# Fitting a minibinder to a Mut7-C RNase domain

The target is a Mut7-C RNase domain-containing protein from an unclassified member of candidate division Zixibacteria. Its site is an exposed strand edge flanked by loops and helices, where an 85-residue minibinder lays a strand of its own.

Target sequence: MRFICDDNLGKLARCLRILGFDTSFQEPISDPELLRLAATEKRCLLTRDHHLLDYTHPYGILVLEDDKPLTQLTEVIKSLNLIIEPMLLFQRCSRCNEITAPVDKAQAGNHIFPYILKTQDVIRKCPSCGRHYWKGTHYKRMIRELRQAIPDNALAGPWPEE

Starting binder: MKVLKDTEDELVIESEDVEEAKRAVEEFLSKKGLTLDSGMWPNFHEKHMPSVQMENGDFSIKIRPIKEGDKVVGIKVTVKRIPPQ

Folding the sequences together gives this model.
Amino acid sequence: MRFICDDNLGKLARCLRILGFDTSFQEPISDPELLRLAATEKRCLLTRDHHLLDYTHPYGILVLEDDKPLTQLTEVIKSLNLIIEPMLLFQRCSRCNEITAPVDKAQAGNHIFPYILKTQDVIRKCPSCGRHYWKGTHYKRMIRELRQAIPDNALAGPWPEE
Amino acid sequence: MKVLKDTEDELVIESEDVEEAKRAVEEFLSKKGLTLDSGMWPNFHEKHMPSVQMENGDFSIKIRPIKEGDKVVGIKVTVKRIPPQ
Repeated sequence: MRFICDDNLGKLARCLRILGFDTSFQEPISDPELLRLAATEKRCLLTRDHHLLDYTHPYGILVLEDDKPLTQLTEVIKSLNLIIEPMLLFQRCSRCNEITAPVDKAQAGNHIFPYILKTQDVIRKCPSCGRHYWKGTHYKRMIRELRQAIPDNALAGPWPEE
Repeated sequence: MKVLKDTEDELVIESEDVEEAKRAVEEFLSKKGLTLDSGMWPNFHEKHMPSVQMENGDFSIKIRPIKEGDKVVGIKVTVKRIPPQ
């Protein structure tokens, strides 16, 4: 399932991208443009604005009740019966929504602290923004937080160890 | 279940049972030759139940929680024919 997030849902969009969902987000965006992109790109529209329920949209509109990103993530997962595949974690750039690719450590050497190059088996790079991703302390903290938002019956496999 | 409106073009119901409401919508759509795509149909009553709009054929379906305090105690469902362009 593919998503588009309304203004002020940037943190939710990043959570969905980390879980492997194709999630469009741009800020600012007008309601007409938001609805146009949702229809053109065939995306479920996520918002907190109840007035958007006055519209019809082929791919669905979800009006989220809570203002906390992890609670919003739980609302999305439960309401759409989403299946979370742990194998898809961190495959997508949380900033750009693009699929990351593994990098040759020789090419990454000047962009990453040397100790990371020595301690990490796999480093991934966003082809759009150049951001690097690896399974370090930040990744482990983020994965632990995301797990709290995911119902047990929504998981399609074992969650990575902390 | 409370039926608030039931015409050729519109069904409005309130129910304390999500599956009862789903069956009522399925029956309404079936009389129009349509099958409910239940991908976004809610399966629980909880505090975190969002409001939903979806399309099903030429109908728009809106689902809203009915709350007592912080607890969802039911849903209101509005099924309405989308006007032709």

In the binder's third strand, Ser51 and Gln53 pair backbone to backbone with target Val63 and Ile61. The fourth strand reaches target Leu53 and Glu65, while binder loop residues meet target Glu75, Lys78 and Leu80.

All structures and binding effects here are computed estimates that await experimental confirmation. Each trial alters the parent, meaning the best design so far. Residues belong to the binder unless marked as the target's.

## Trial 1: M54W

Up, down or flat: where does M54W send predicted binding?

Result: Up, by a wide margin, and this becomes the parent. Met54, in the third strand, only grazes target Gly60, and tryptophan merely brushes target His57 and Gly60. Elsewhere, Met40 gains packing against target Leu62, and Lys62 against target Leu53. The large ring may therefore help indirectly, by settling the surrounding interface.

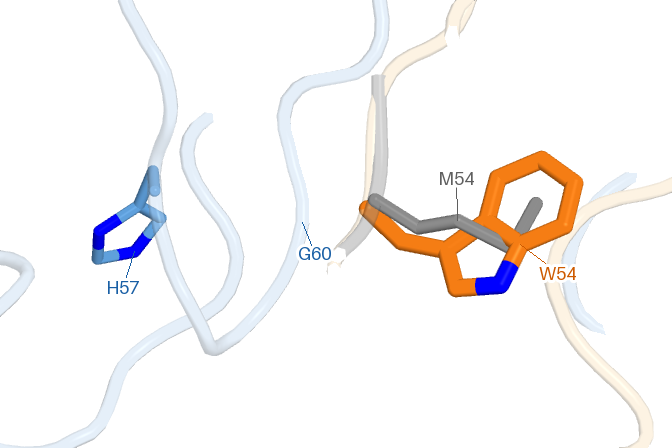
M54W beside target His57 and Gly60, with the old side chain gray, the new one orange and target residues blue. The close-ups each come from a single predicted structure, whose polar contacts are dashed; some don't hold up in repeat predictions, and the text doesn't count them.

## Trial 2: P50K and W54S

Should we expect P50K with W54S to leave binding intact, or change it?

Result: Change it, much for the worse, with no reliable binding arrangement predicted. Loop residue Pro50 rests on target Leu62 in the parent. Losing its rigid ring, the bulk of Trp54, or both could unseat the strand between them.

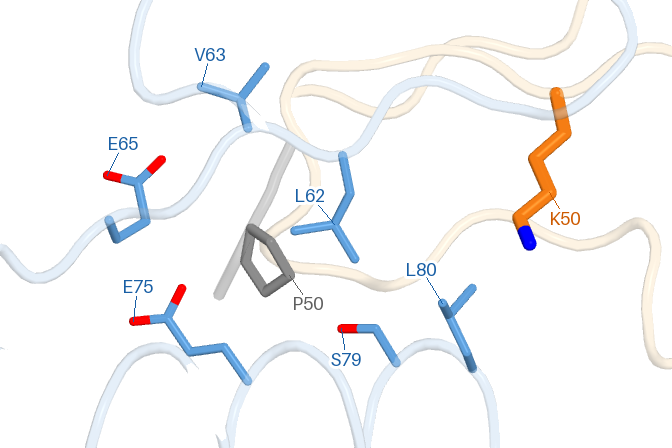
P50K laid onto the parent's pose, near target Leu62, Val63, Glu75 and Ser79.

## Trial 3: Q53M

Is predicted binding enhanced by Q53M?

Result: No, diminished. Gln53 hydrogen-bonds to target Thr56 and the backbone of target His57. Methionine keeps the strand pairing and adds packing against target Leu53 and Gly60, but loses those polar bonds. Ser60's bond to target Thr56 and Glu46's salt bridge to target Lys78 also go. Extra nonpolar contact seems a poor substitute for the amide.

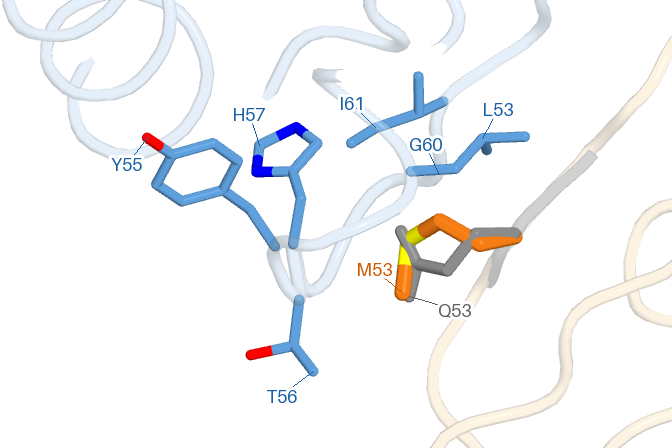
Q53M among target Leu53, Thr56, His57 and Ile61.

## Trial 4: H48F and S51N

How does H48F with S51N look for binding?

Result: Poor; predicted binding deteriorates. Loop residue His48 only skims the target, whereas phenylalanine lies against target Thr74, Glu75 and Lys78. Asn51 preserves serine's strand pairing and adds a hydrogen bond to target Glu65. However, Met40 and Pro50 leave target Leu62, and Glu46 loses its salt bridge. The larger side chains may gain contacts at their neighbours' expense.

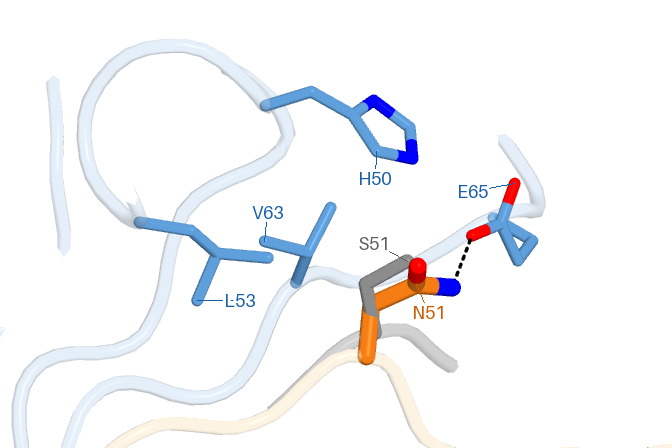
S51N with target His50, Leu53, Val63 and Glu65.

## Trial 5: S60T

What is the verdict on S60T?

Result: Severely detrimental in the prediction, which finds no dependable placement for the binder. Ser60, in the fourth strand, hydrogen-bonds to target Thr56. Threonine retains the hydroxyl and adds only a methyl group, which suggests that this spot has little room for branching.

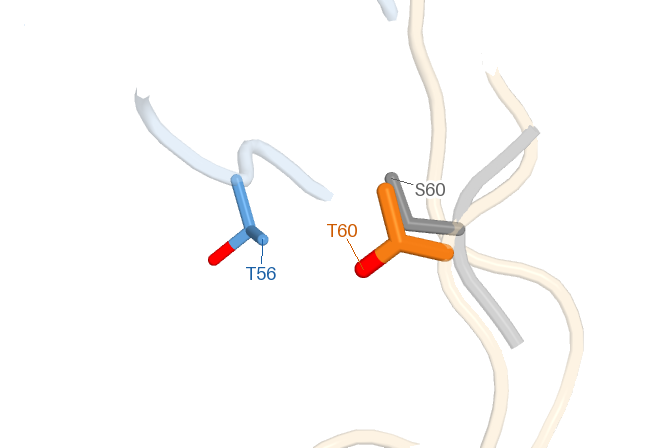
S60T next to target Thr56.

## Trial 6: E46Q and M49F

Does modelled binding go up, go down or stay flat with E46Q and M49F?

Result: Flat, so the parent stays. Glutamine gives up Glu46's salt bridge to target Lys78, and phenylalanine loses Met49's faint touch on target Glu65. Neither new loop residue holds a lasting contact. Asn43 gains a backbone bond to target Ser79, so the salt bridge may be either dispensable or compensated.

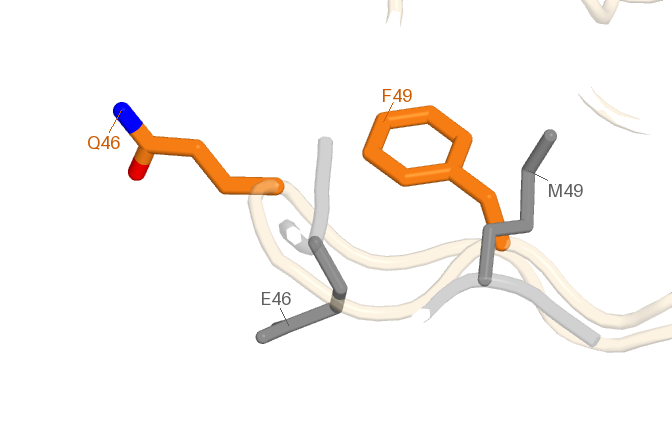
E46Q and M49F, with the old binder laid onto the new pose and no target residue near enough to draw.

## Trial 7: E55A and I82R

Would you expect E55A with I82R to preserve binding or shift it?

Result: Shift it, for the worse in the prediction. Glu55, in the third strand, hydrogen-bonds to target Thr56 and lies against target His57 and Pro58. Alanine keeps only the proline contact, and Gln53 also loses its bond to target Thr56. Arg82 packs against that threonine as loop residue Ile82 does. The thinner polar network is the likelier cause, though neither swap is tested alone.

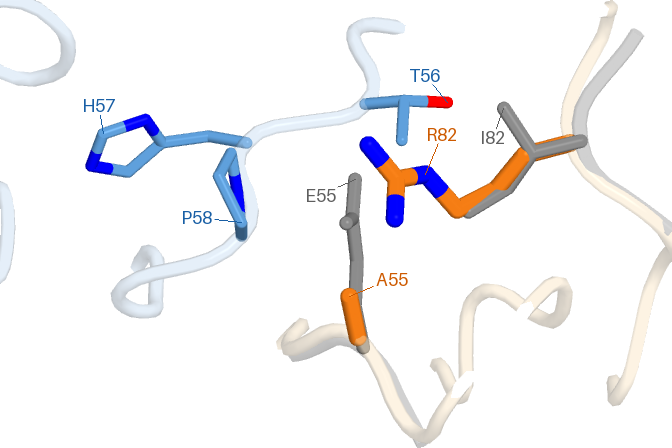
E55A and I82R around target Thr56, His57 and Pro58.

## Trial 8: M49K and Q53N

Do M49K and Q53N enhance computed binding?

Result: No, it is greatly diminished, and no convincing complex emerges. Asparagine has glutamine's amide on a shorter stalk, perhaps too short to reach target Thr56 and His57. Met49 hardly meets the target, but a new positive charge there could also contribute.

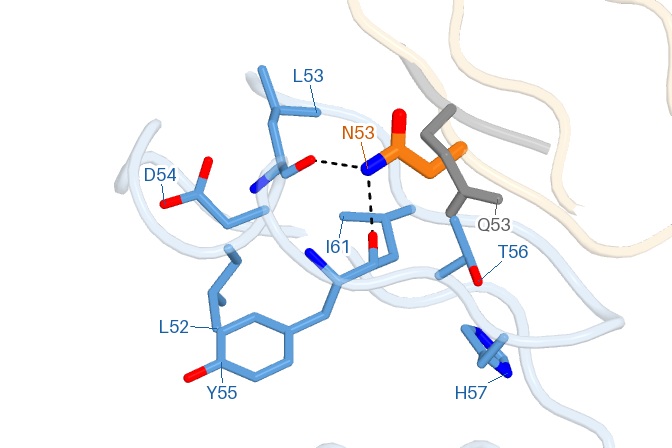
Q53N facing target Leu53, Tyr55, Thr56, His57 and Ile61.

## Trial 9: N43Q and F44K

How do N43Q and F44K look for binding?

Result: Promising: predicted binding improves, and both swaps join M54W in the parent. Neither original loop residue has a stable target contact. The longer Gln43 hydrogen-bonds to target Asn81, while Lys44 remains unengaged and Ile82 slips off target Thr56. The new bond may help, as may a more water-friendly residue at 44.

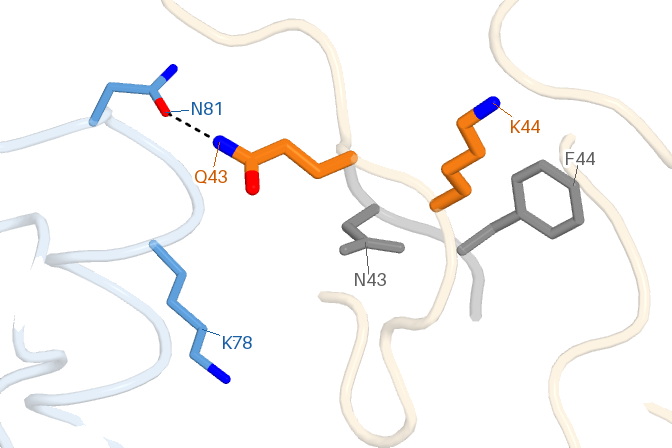
N43Q and F44K near target Lys78 and Asn81.

## Trial 10: Q53M

What is the verdict on Q53M in this new parent?

Result: Detrimental to predicted binding. Methionine again trades glutamine's hydrogen bonds to target Thr56 and His57 for wider packing, and Ser60 again loses its bond. Seeing this in two backgrounds strengthens the inference that this target loop needs a polar partner.

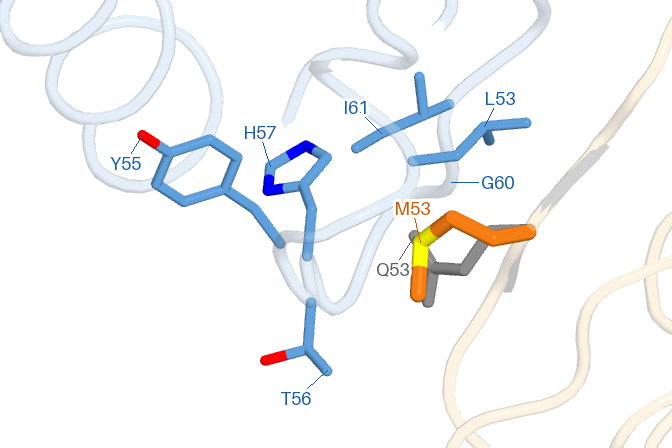
Q53M alongside target Leu53, Thr56, His57 and Gly60.

## Trial 11: M40L and E55S

Up, down or flat for predicted binding with M40L and E55S?

Result: Down, steeply. Leucine retains Met40's loop contacts with target Gly60 and Leu80. Serine, shorter than glutamate and uncharged, scarcely reaches target Thr56, His57 and Pro58. Positions 53, 55 and 60 all lose their hydrogen bonds to target Thr56. As in trial 7, shortening Glu55 may unravel the network, although M40L could share the blame.

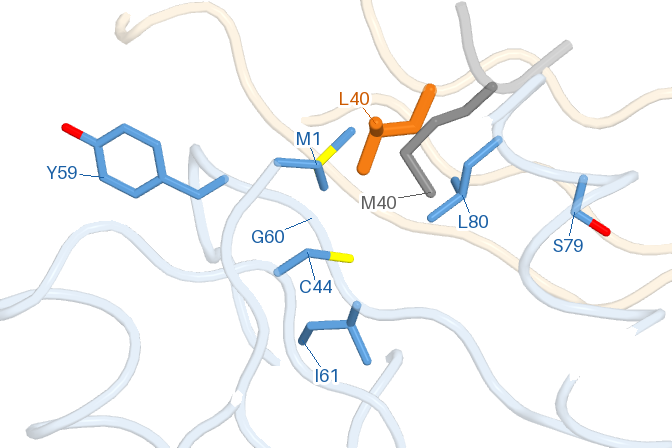
M40L amid target Tyr59, Gly60, Ser79 and Leu80.

## Trial 12: Q53T

Should Q53T leave binding intact, or change it?

Result: Change it, with a large predicted loss. Threonine keeps the backbone pairing with target Ile61 but none of glutamine's contacts with target Thr56 and His57. Ser60's hydrogen bond disappears too. Polarity alone seems insufficient: reach probably matters as well, which would explain why the longer methionine costs less.

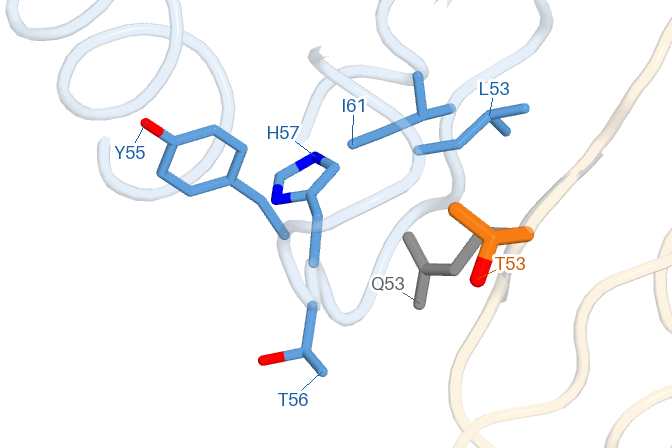
Q53T with target Leu53, Thr56, His57 and Ile61.

## Trial 13: M49N

Is modelled binding enhanced by M49N?

Result: No, essentially unaltered, and the swap is not kept. Methionine only brushes target Glu65, and asparagine finds no consistent partner. Together with trial 6, this suggests that loop position 49 contributes little to the interface.

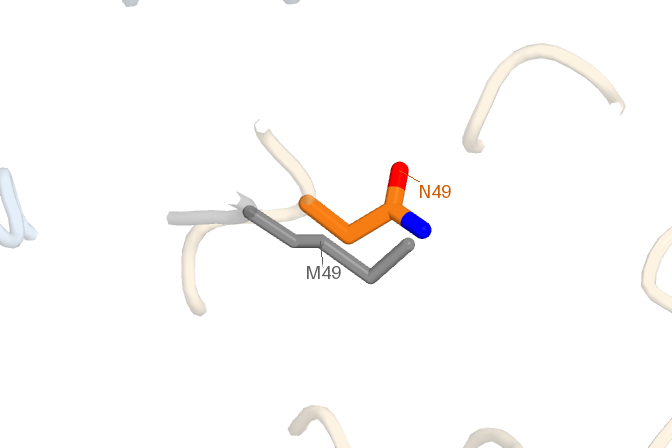
M49N, with no target residue close enough to show.

## Trial 14: Q43F and K62E

What is the outlook for binding with Q43F and K62E?

Result: Poor; computed binding weakens. Phenylalanine replaces Gln43's hydrogen bond to target Asn81 with packing. In the fourth strand, Lys62 lies against target Leu53 and bonds to its backbone, whereas glutamate hardly touches it. Both swaps remove a hydrogen-bond donor, and either could account for the decline.

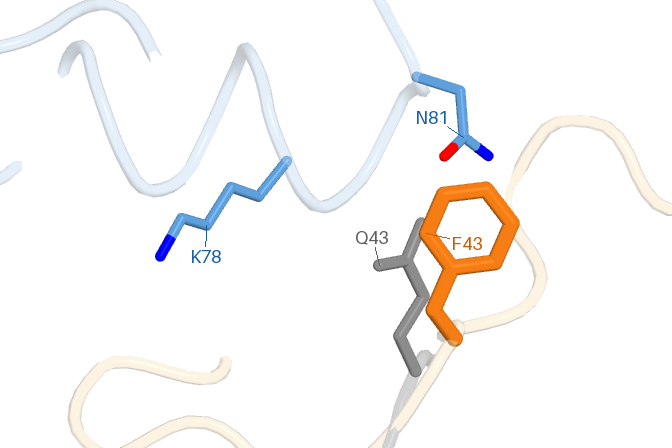
Q43F beside target Lys78 and Asn81.

## Trial 15: G39I and M40I

Your verdict on G39I with M40I?

Result: Strongly detrimental to predicted binding. Gly39's backbone bond to target Asn81 vanishes, and Ile40 keeps methionine's contact with target Leu80 but loses target Gly60. Farther off, Gln53 loses its bond to target Thr56. Adjacent branched side chains may prevent a loop shape that flexible glycine and methionine allow.

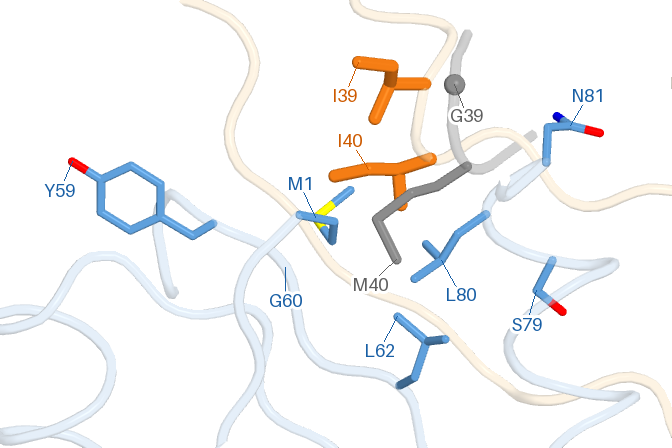
G39I and M40I near target Gly60, Ser79, Leu80 and Asn81.

## Trial 16: K62S

Does K62S move predicted binding up or down, or leave it flat?

Result: Down. Serine loses both of lysine's interactions with target Leu53, with no contacts changing elsewhere. Lysine probably suits this spot because its long carbon chain can lie along the leucine while its amine reaches the backbone. Neither serine nor glutamate offers that combination.

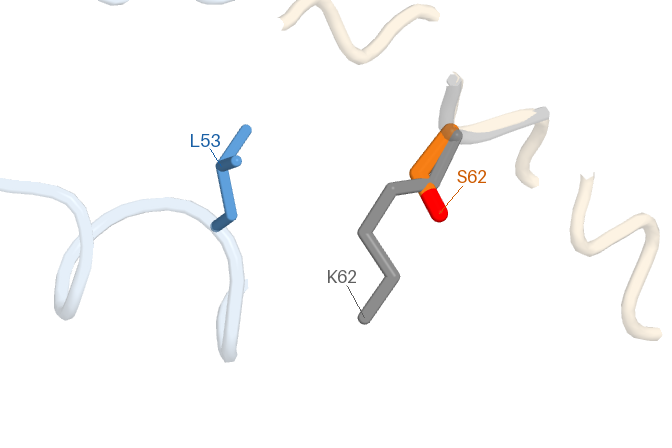
K62S opposite target Leu53.

## Trial 17: S51K

Do you expect S51K to alter binding or leave it intact?

Result: Alter it, and the prediction is worse. Lysine maintains serine's backbone bond to target Val63 but stops packing there, instead bonding to target His50 and leaning on target Leu53. Lys62 and Arg64 both lose their packing against that leucine. As with asparagine, a larger residue at 51 may disturb established contacts.

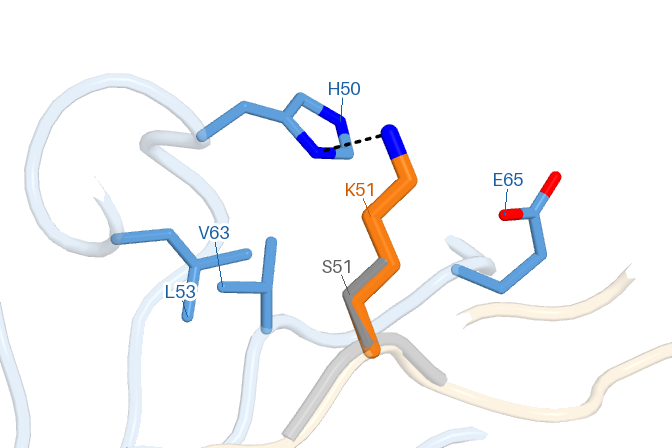
S51K among target His50, Leu53, Val63 and Glu65.

## Trial 18: W41F and H45L

Is predicted binding enhanced by W41F with H45L?

Result: Yes, enhanced, and both swaps are kept. Neither loop position holds a steady target contact before or after. Nearby His48, however, gains a hydrogen bond to target Glu65 and packing against target Asp66 and Thr71. The smaller ring and the nonpolar leucine may reshape the loop, but their own contacts do not explain the gain.

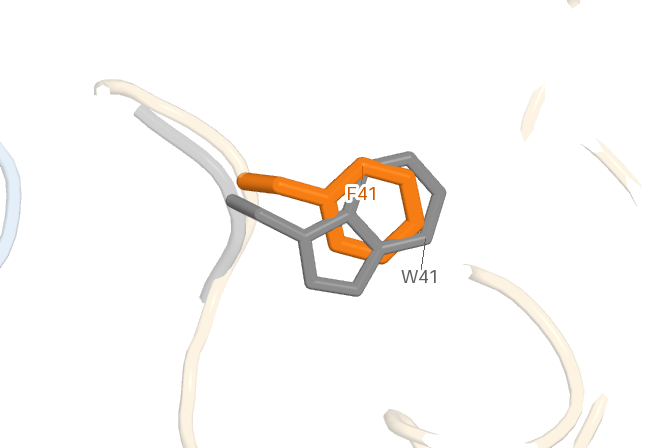
W41F, with no target residue within drawing range.

## What this target wants

The best design overall comes from trial 18 and carries W41F, N43Q, F44K, H45L and M54W. It is predicted to bind far better than the starting binder, through a confidently modelled interface.

Final binder: MKVLKDTEDELVIESEDVEEAKRAVEEFLSKKGLTLDSGMFPQKLEKHMPSVQWENGDFSIKIRPIKEGDKVVGIKVTVKRIPPQ

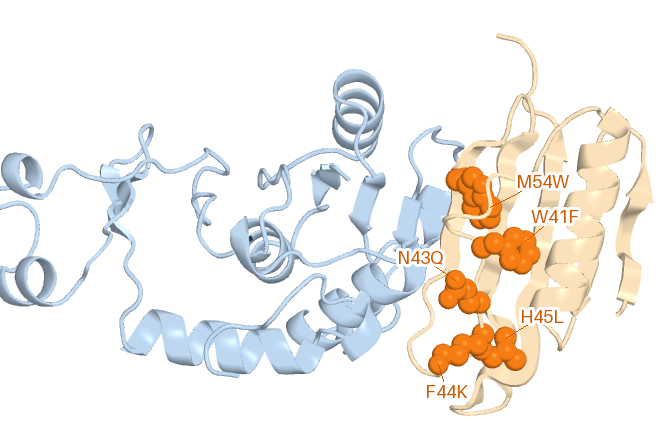
The final complex, with the target pale blue, the binder pale orange and side chains that differ from the start as orange spheres.

The predictions favor a strand paired with target Ile61 and Val63, supported by a polar network around target Thr56. That network does best with a long amide at Gln53, a small unbranched hydroxyl side chain at Ser60 and, judging from paired swaps, a carboxylate at Glu55. Target Leu53 prefers a long hydrogen-bond donor, Lys62, with Arg64 alongside, and position 51 does best as a small serine.

Met40 and Val52 supply nonpolar cover for target Leu62. His48 and Lys67 engage target Glu65, while Glu46's salt bridge to target Lys78 appears replaceable. The predicted gains come from the margins: a bulky aromatic at 54 and paired changes in the loop from 41 to 45.

The predictions argue against shortening Gln53 or Lys62, removing the amide at 53, or adding a branch at 60. Less certainly, they also disfavor trimming Glu55 or replacing Gly39 and Met40 with branched residues. Above all, they discourage adding a contact at the cost of those already holding target Thr56 and Leu53.